# Mutation notes: a nanobody against a Gemmatimonadota SRPBCC protein

Target, an SRPBCC family protein from an unclassified Gemmatimonadota (possibly one domain of it): MDGGEPGDPRLTARRRRATLPPPMRPVSHTVIHPVAAPIERVFAVLTDPARIAQWLPGCGGVESPVPLRKGVRFKARFGNRETEFEVVDFAPPTAFGLVERGERNGWKTLFRLDETAGSTAVTVRDVWAPRSVLAWLRGRLREKRQVESQLEAILANVRKLLAP

Starting nanobody (VHH): QVQLVESGGGLVQPGGSLRLSCAASGFTLSRYTMSWVRQAPGEGFEWVSSILSSGTTYDGDSAKGRFTTSRDDAKNTLYLQMSNLQPEDTGVYYCATRASIYFDDELDSWGQGTQVTVSS

In silico complex, binder last:
């Protein structure tokens, strides 16, 4: 196992440190849409605990004792269940990421924001890194359509919150 | 081929200053958000600052009031001017396209880092 260059092993030339060996590669789904708002306003909506229930599908409410920053944990209500999230990525105004703790441990929802002439290109991505070959196979058997529909709903909700 | 090369680190006494540089090749640096990220020994990565394609800069809490991010478009180089350095600023400083380590994009690259050590 080795690689070609630029001076690198076969596994990857661009991000040697981030490469996972097959078949343990992460399962991910990504949706990208423009939002007609400045980048700071989009980021503020995504990261305000008072607004998360308005864009996160199924969420009835959020409790956070502090403003969100990397490492902050907060609770979100889904029906009769309470789920804890942790902020794993926080680089205002361009990056915000959450991981759900508990049974869905390891699933991250990640946002990347890019400026586009007075608007914002919003990328949302769900990522899951399996711990075993069996878990990886189960992850690949999930319905792509269901995951992408949820990400589309997130972006639709964000657009509605920021509509002029 | 995209490359980012950091330089300018070193050993400095508390209260001192350093200027870090990040030379970019294989892409036009000013077309993308660029970030400084650091890692202290035994710690995770900490976002330090970003500069957007517009030139607008954003600072993390550790950088506010002490560090200034800039770029020289003609030299395709990103800078971090650090002042009033303290032992807590010790770590490896990386420049990166964008600040997120979770996206796998051809232009989401990190340099090899430059060591900053603040000690008396």

Residue numbers run sequentially along each chain as shown, so nanobody positions do not follow an antibody numbering scheme. Every structure and every outcome on this page is a model's prediction; none has been measured in an experiment.

## The site

The target surface is mixed. It has an oily side (I39, A91, P92, P93, L110, F111), a basic side (R69, K108, R112, R125) and scattered acids (E40, D89, D114, E115), with a flexible N-terminal stretch around P9 and R10 nearby.

In the starting model, the nanobody's CDR2 covers the part around I39, E40, P93 and E115. L52 packs there, S54 hydrogen-bonds to E115, and Y58 both packs on E40 and P93 and hydrogen-bonds to E40. CDR3 covers the rest. Y102 and F103 pack along the strands through L110, S100 hydrogen-bonds to D89, R98 forms a salt bridge with D114, and D105 and D108 both pair with R112. From the framework, W47 packs on A91 and P92, and D61 pairs with R69.

## Y102K, F103L, D104Q

This CDR3 triple mutant is predicted to weaken binding, so the starting design remains the best design so far. Before the change, Y102 packs on the target's V88, D89, K108 and L110, while F103 packs on L110, F111, R112, T123 and R125. D104 makes only slight contact with R125. The model does not settle on a reliable placement for the mutant, so its new contacts cannot be read. A likely reason is the loss of two neighbouring aromatic rings from a surface they cover broadly, but the three mutations are not separated.

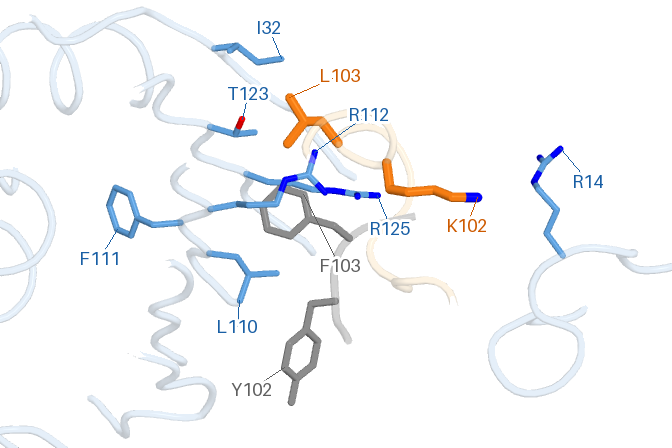
Close-up of Y102K and F103L, laid onto the earlier design's pose, near target residues L110, F111, R112, T123 and R125; old side chains are gray, new ones orange and the target blue. Here and below, any dashes link polar atoms that lie close in one sampled model; the text goes by what most predictions agree on, which may be fewer bonds.

## S100R

The single mutation S100R is expected to hurt binding, and it is not carried forward. S100 sits in CDR3, where it hydrogen-bonds to the target's D89. Arginine could in principle pair with that acid, so charge alone does not explain the loss. Size may: arginine is far bulkier than serine, and this spot holds a small residue. With no dependable pose for the mutant, that remains an inference.

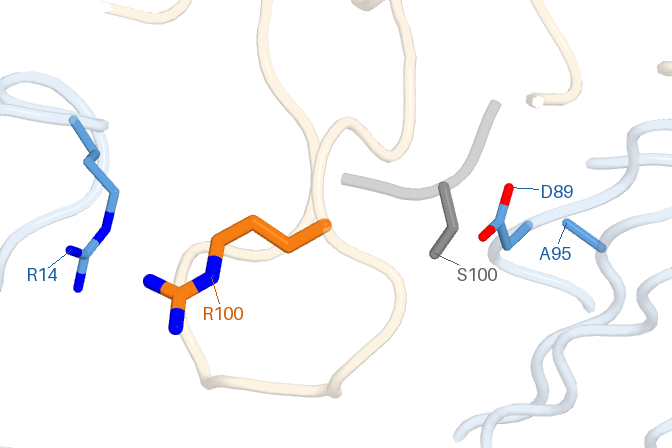
Close-up of S100R, laid onto the earlier design's pose, with target residues R14, D89 and A95.

## L52R

With L52R, the modelled interface deteriorates, and the best design so far keeps its leucine. L52, in CDR2, packs on the target's I39, P93 and E115. Arginine brings a positive charge that E115 might welcome, but it also replaces an oily side chain lying against isoleucine and proline. The prediction is consistent with the oily contact mattering more, though the mutant's own position is not confidently modelled.

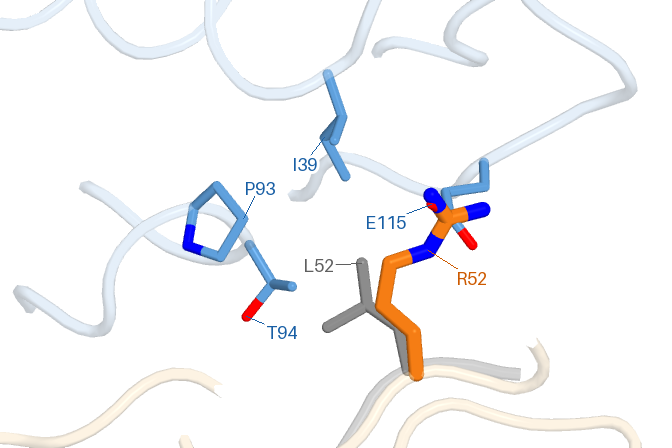
Close-up of L52R, laid onto the earlier design's pose, with target residues I39, P93, T94 and E115.

## D105Y

D105Y is predicted to be deleterious, and D105 stays. This CDR3 aspartate forms a salt bridge with the target's R112. Tyrosine carries no charge, so it cannot replace that pairing, which probably accounts for at least part of the loss. Where the tyrosine goes instead is not clear from the model.

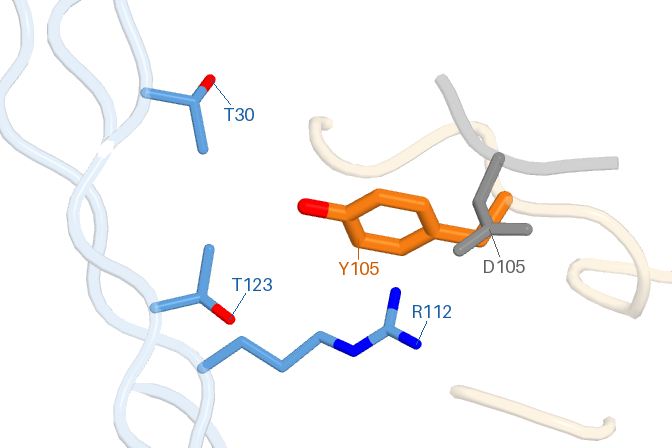
Close-up of D105Y with target residues T30, R112 and T123.

## T97P, L107S, D108G

This CDR3 triple mutant is predicted to strengthen binding, and it becomes the best design so far. The contacts do not make that obvious. T97 and L107 have no steady contact with the target before or after, and D108G gives up a salt bridge with R112.

The benefit appears alongside a shift of the whole pose. T33 in CDR1 now packs on the target's T94 and hydrogen-bonds to E115 through both its backbone and its side chain. In exchange, the F45 backbone bond to K70, the S54 bond to E115 and the packing of L52 on E115 disappear. Which of the three mutations drives the shift cannot be told.

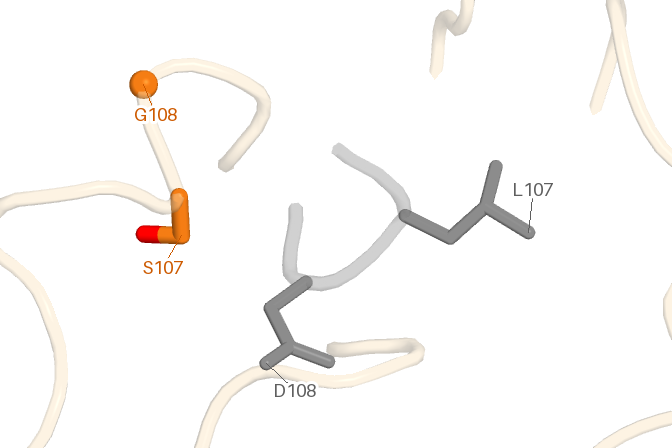
Close-up of L107S and D108G, with the old binder laid onto the new pose; no target residue is close enough to be drawn.

## T33F, Y58F, F103P

The predicted effect of this triple mutant is strongly negative, so all three residues revert. T33 is the CDR1 residue that packs on T94 and bonds to E115. Y58, in CDR2, packs on E40, P92 and P93 and hydrogen-bonds to E40. F103 packs across L110, F111, R112, T123 and R125.

T33F and Y58F each remove a hydroxyl group, and F103P removes an aromatic ring. Any of these could plausibly cost binding, but the model gives no trustworthy pose and the mutant does not say which matters most.

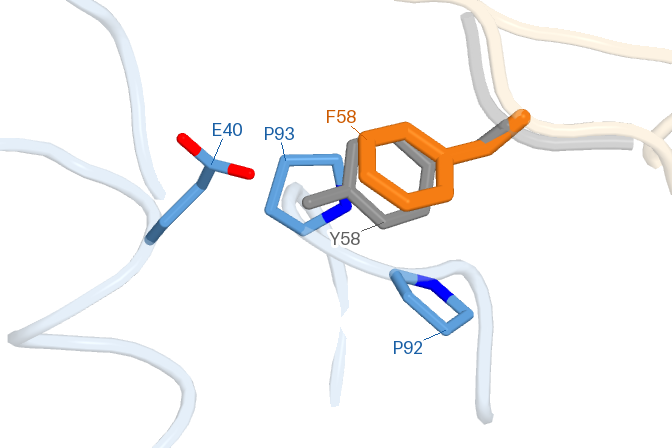
Close-up of Y58F, laid onto the earlier design's pose, with target residues E40, P92 and P93.

## Y58N

Y58N on its own is expected to hurt, and the tyrosine is kept. Asparagine is polar but much smaller and not aromatic. In the model it only grazes E40, P92 and P93, where tyrosine packs on all three and hydrogen-bonds to E40.

The pose moves, and there is some compensation: T33 now packs on P93, and the S50 side chain hydrogen-bonds to the backbone of P92. These gains do not appear to make up for the lost ring.

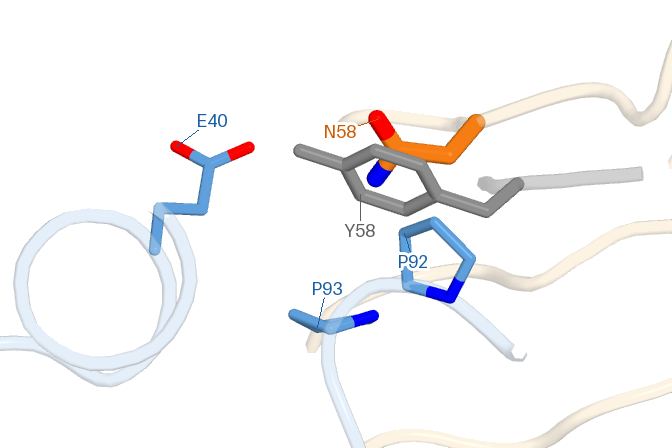
Close-up of Y58N with target residues E40, P92 and P93.

## R98S

The single mutation R98S is predicted to weaken binding by a large margin, and R98 stays. This CDR3 arginine packs on the target's D114 and forms a salt bridge with it, despite having the like-charged R112 close by. Serine is short and uncharged, so it cannot supply that salt bridge. The size of the drop suggests that the pairing with D114 outweighs any repulsion from R112, although the mutant's pose is uncertain.

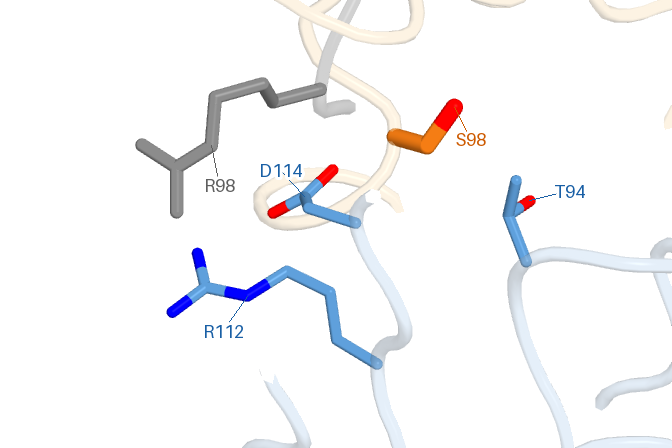
Close-up of R98S with target residues T94, R112 and D114.

## S53H

S53H is predicted to be deleterious, so the best design so far is unchanged. S53, in CDR2, hydrogen-bonds to the target's E115 through both its backbone and its side chain. H53 keeps only slight contact with that residue.

The pose also shifts. T33 loses both of its bonds to E115, and L52 stops packing on E40 but regains E115. Backbone bonds from F45 to K70 and from S54 to E115 appear. Histidine's greater bulk may be what disturbs this close contact.

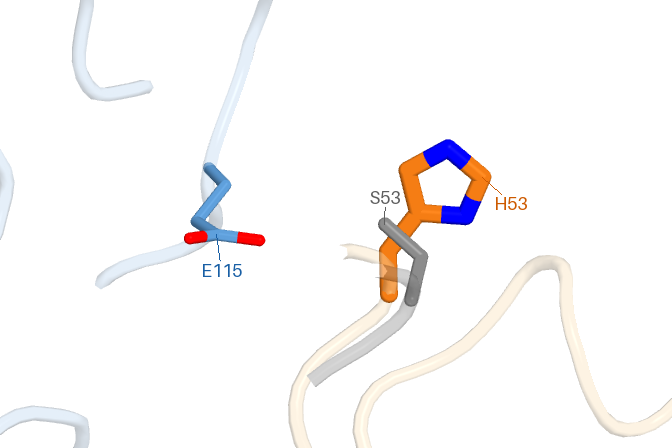
Close-up of S53H, with the old binder laid onto the new pose, showing target residue E115.

## T33I, L52T, R98G

For this triple mutant, the modelled interface deteriorates severely, and nothing is carried forward. T33I removes the hydroxyl group of a residue bonded to E115. L52T shrinks an oily side chain that packs on I39, E40 and P93. R98G deletes the charge that pairs with D114.

The last change echoes the large predicted loss from R98S, so it may well contribute here. The shares of the other two are unknown, and the model offers no reliable pose.

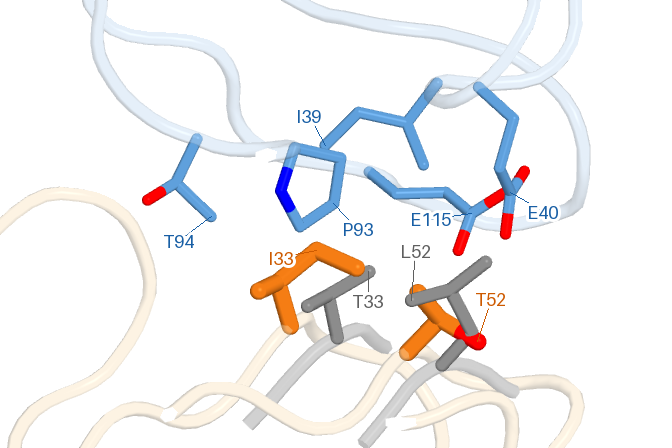
Close-up of T33I and L52T with target residues I39, E40, P93, T94 and E115.

## S53R, F103E, D104G

This mutant is expected to bind far more weakly, and all three original residues remain. S53 bonds to E115, F103 packs on its wide patch from L110 to R125, and D104 has no steady contact to lose.

F103E is instructive because R112 and R125 lie nearby and might seem to invite an acid. A charged side chain is nevertheless a poor substitute for an aromatic ring against L110 and F111, which may be part of the problem. S53R changes at the same time, so the blame cannot be assigned.

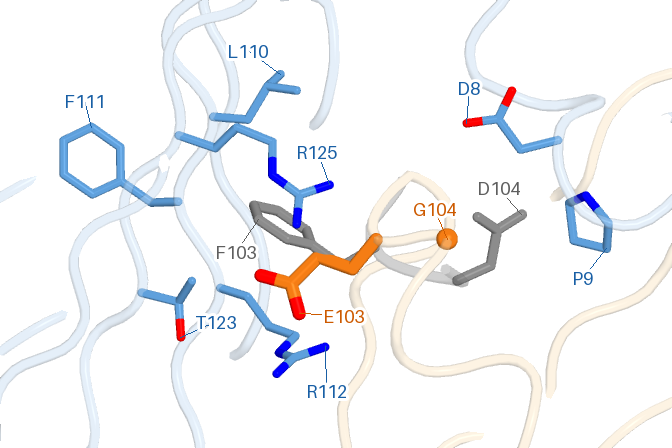
Close-up of F103E and D104G, laid onto the earlier design's pose, with target residues including L110, F111, R112, T123 and R125.

## S50H, Y58T, Y102K

The predicted effect is again strongly negative, and the best design so far stands. S50, in CDR2, has only slight contact with P92. Y58 packs on E40, P92 and P93, and Y102 packs on D89 and L110.

Y58T and Y102K both remove aromatic rings from the interface, a plausible source of the loss. S50H adds bulk at a position with little contact, and its own effect stays hidden. The mutant has no well-defined pose.

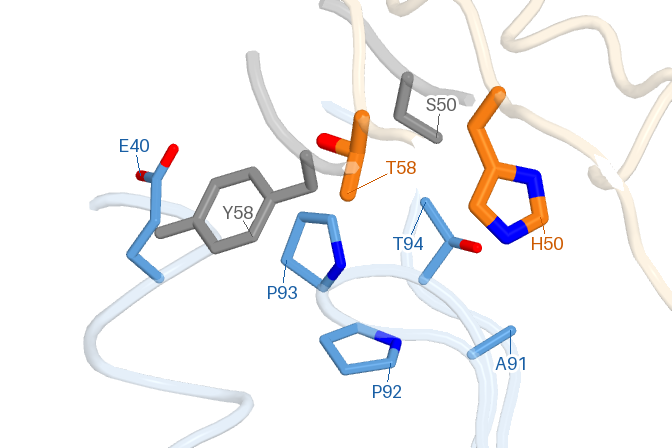
Close-up of S50H and Y58T with target residues E40, A91, P92, P93 and T94.

## L52F, Y102M, D104N

This combination is predicted to be highly deleterious, and it is dropped. It is a gentler set on paper: L52F and Y102M both leave an oily side chain in place, and D104 has no steady contact with the target. Still, phenylalanine is larger than leucine where L52 meets I39, E40 and P93, and methionine lacks the ring that Y102 lays on D89 and L110. Either change could matter. The model does not place the mutant well enough to choose.

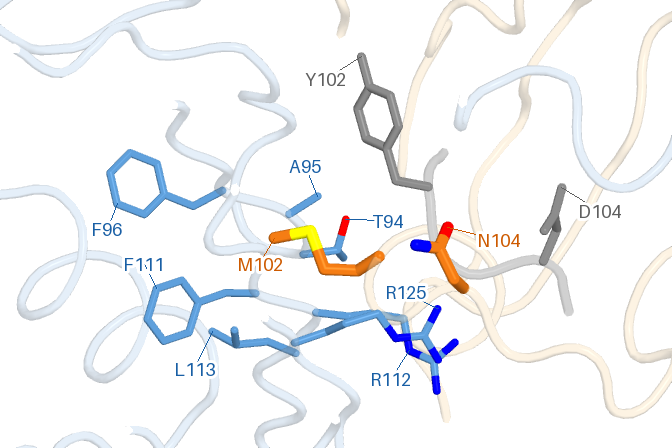
Close-up of Y102M and D104N, laid onto the earlier design's pose, with target residues including T94, F111, R112 and R125.

## I101P

I101P is predicted to be beneficial, and it joins the best design so far. I101 is a CDR3 residue with only slight contact with the target's D89, and P101 touches D89 just as lightly. The pose shifts, but the local contacts do not explain the improvement.

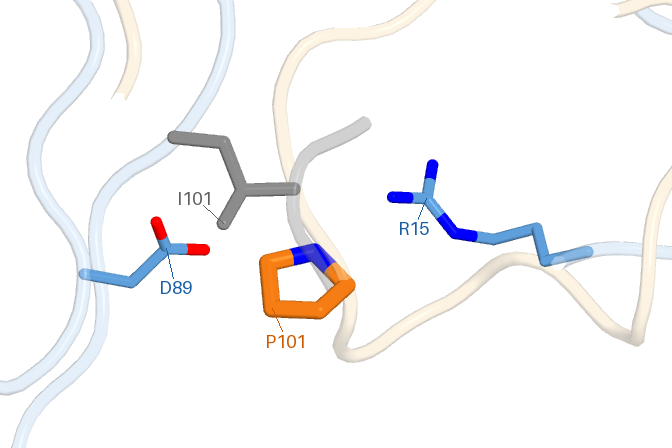
Close-up of I101P, with the old binder laid onto the new pose, showing target residues R15 and D89.

## Y32F, S50N, S109G

This triple mutant is expected to help, and all three mutations are kept. The clearest change is at position 50. S50 has slight contact with P92, while the N50 side chain hydrogen-bonds to the backbone of A91 and P92 and also to T94. Asparagine's longer polar side chain suits that role.

F32, in CDR1, packs on D8, P9 and R10 just as Y32 does, so the hydroxyl group seems dispensable there. G109 keeps a light touch on P9 and adds one on A13. Elsewhere, V2 now packs on T12. N50 is a reasonable candidate for the gain, but it is not isolated.

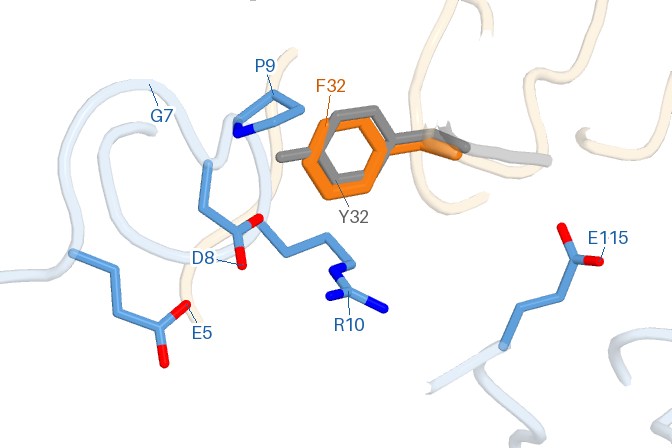
Close-up of Y32F with target residues G7, D8, P9, R10 and E115.

## The overall best design

The Y32F/S50N/S109G mutant is the overall best. It also carries T97P, L107S, D108G and I101P, and it is predicted to bind far better than the starting design, with a confidently modelled interface.

Final nanobody: QVQLVESGGGLVQPGGSLRLSCAASGFTLSRFTMSWVRQAPGEGFEWVSNILSSGTTYDGDSAKGRFTTSRDDAKNTLYLQMSNLQPEDTGVYYCAPRASPYFDDESGGWGQGTQVTVSS

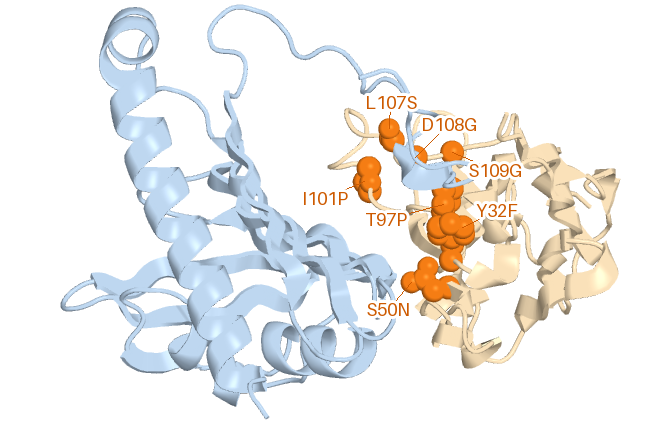
The whole final complex, with the target in pale blue, the binder in pale orange and the side chains that differ from the start as orange spheres.

## What this target wants from a binder

The predictions favor an aromatic pair in CDR3. F103 covers L110, F111, R112, T123 and R125, and Y102 covers V88, D89, K108 and L110. Every replacement tried at either position falls in a losing mutant, though always alongside other mutations. Position 58 also favors tyrosine, which combines a ring over P92 and P93 with a hydrogen bond to E40; Y58N alone is predicted to weaken binding.

Charge needs to be placed precisely. An arginine at position 98 pairs with D114, and losing it alone carries a large predicted penalty. Acids suit the R112 and R125 side: in the final model D105 pairs with R125, and E106 pairs with both. Not every acid is needed, since D108G sits in an improved mutant.

Small polar residues fit near the target's own acids: S53 and T33 at E115, and S100 at D89. Bulkier replacements at 53 and 100 are predicted to hurt on their own, while the evidence at 33 comes only from combinations. L52 should stay oily and probably leucine-sized, and N50 looks well suited to A91, P92 and T94.

The changes to avoid are charge or bulk at 52, large side chains at 53 and 100, and loss of the rings at 58, 102 and 103. Position 104 remains unreadable, because it changes only alongside contact residues. The CDR3 mutations with little direct contact are a reminder that a predicted gain can come with a shift in pose that the local contacts do not explain.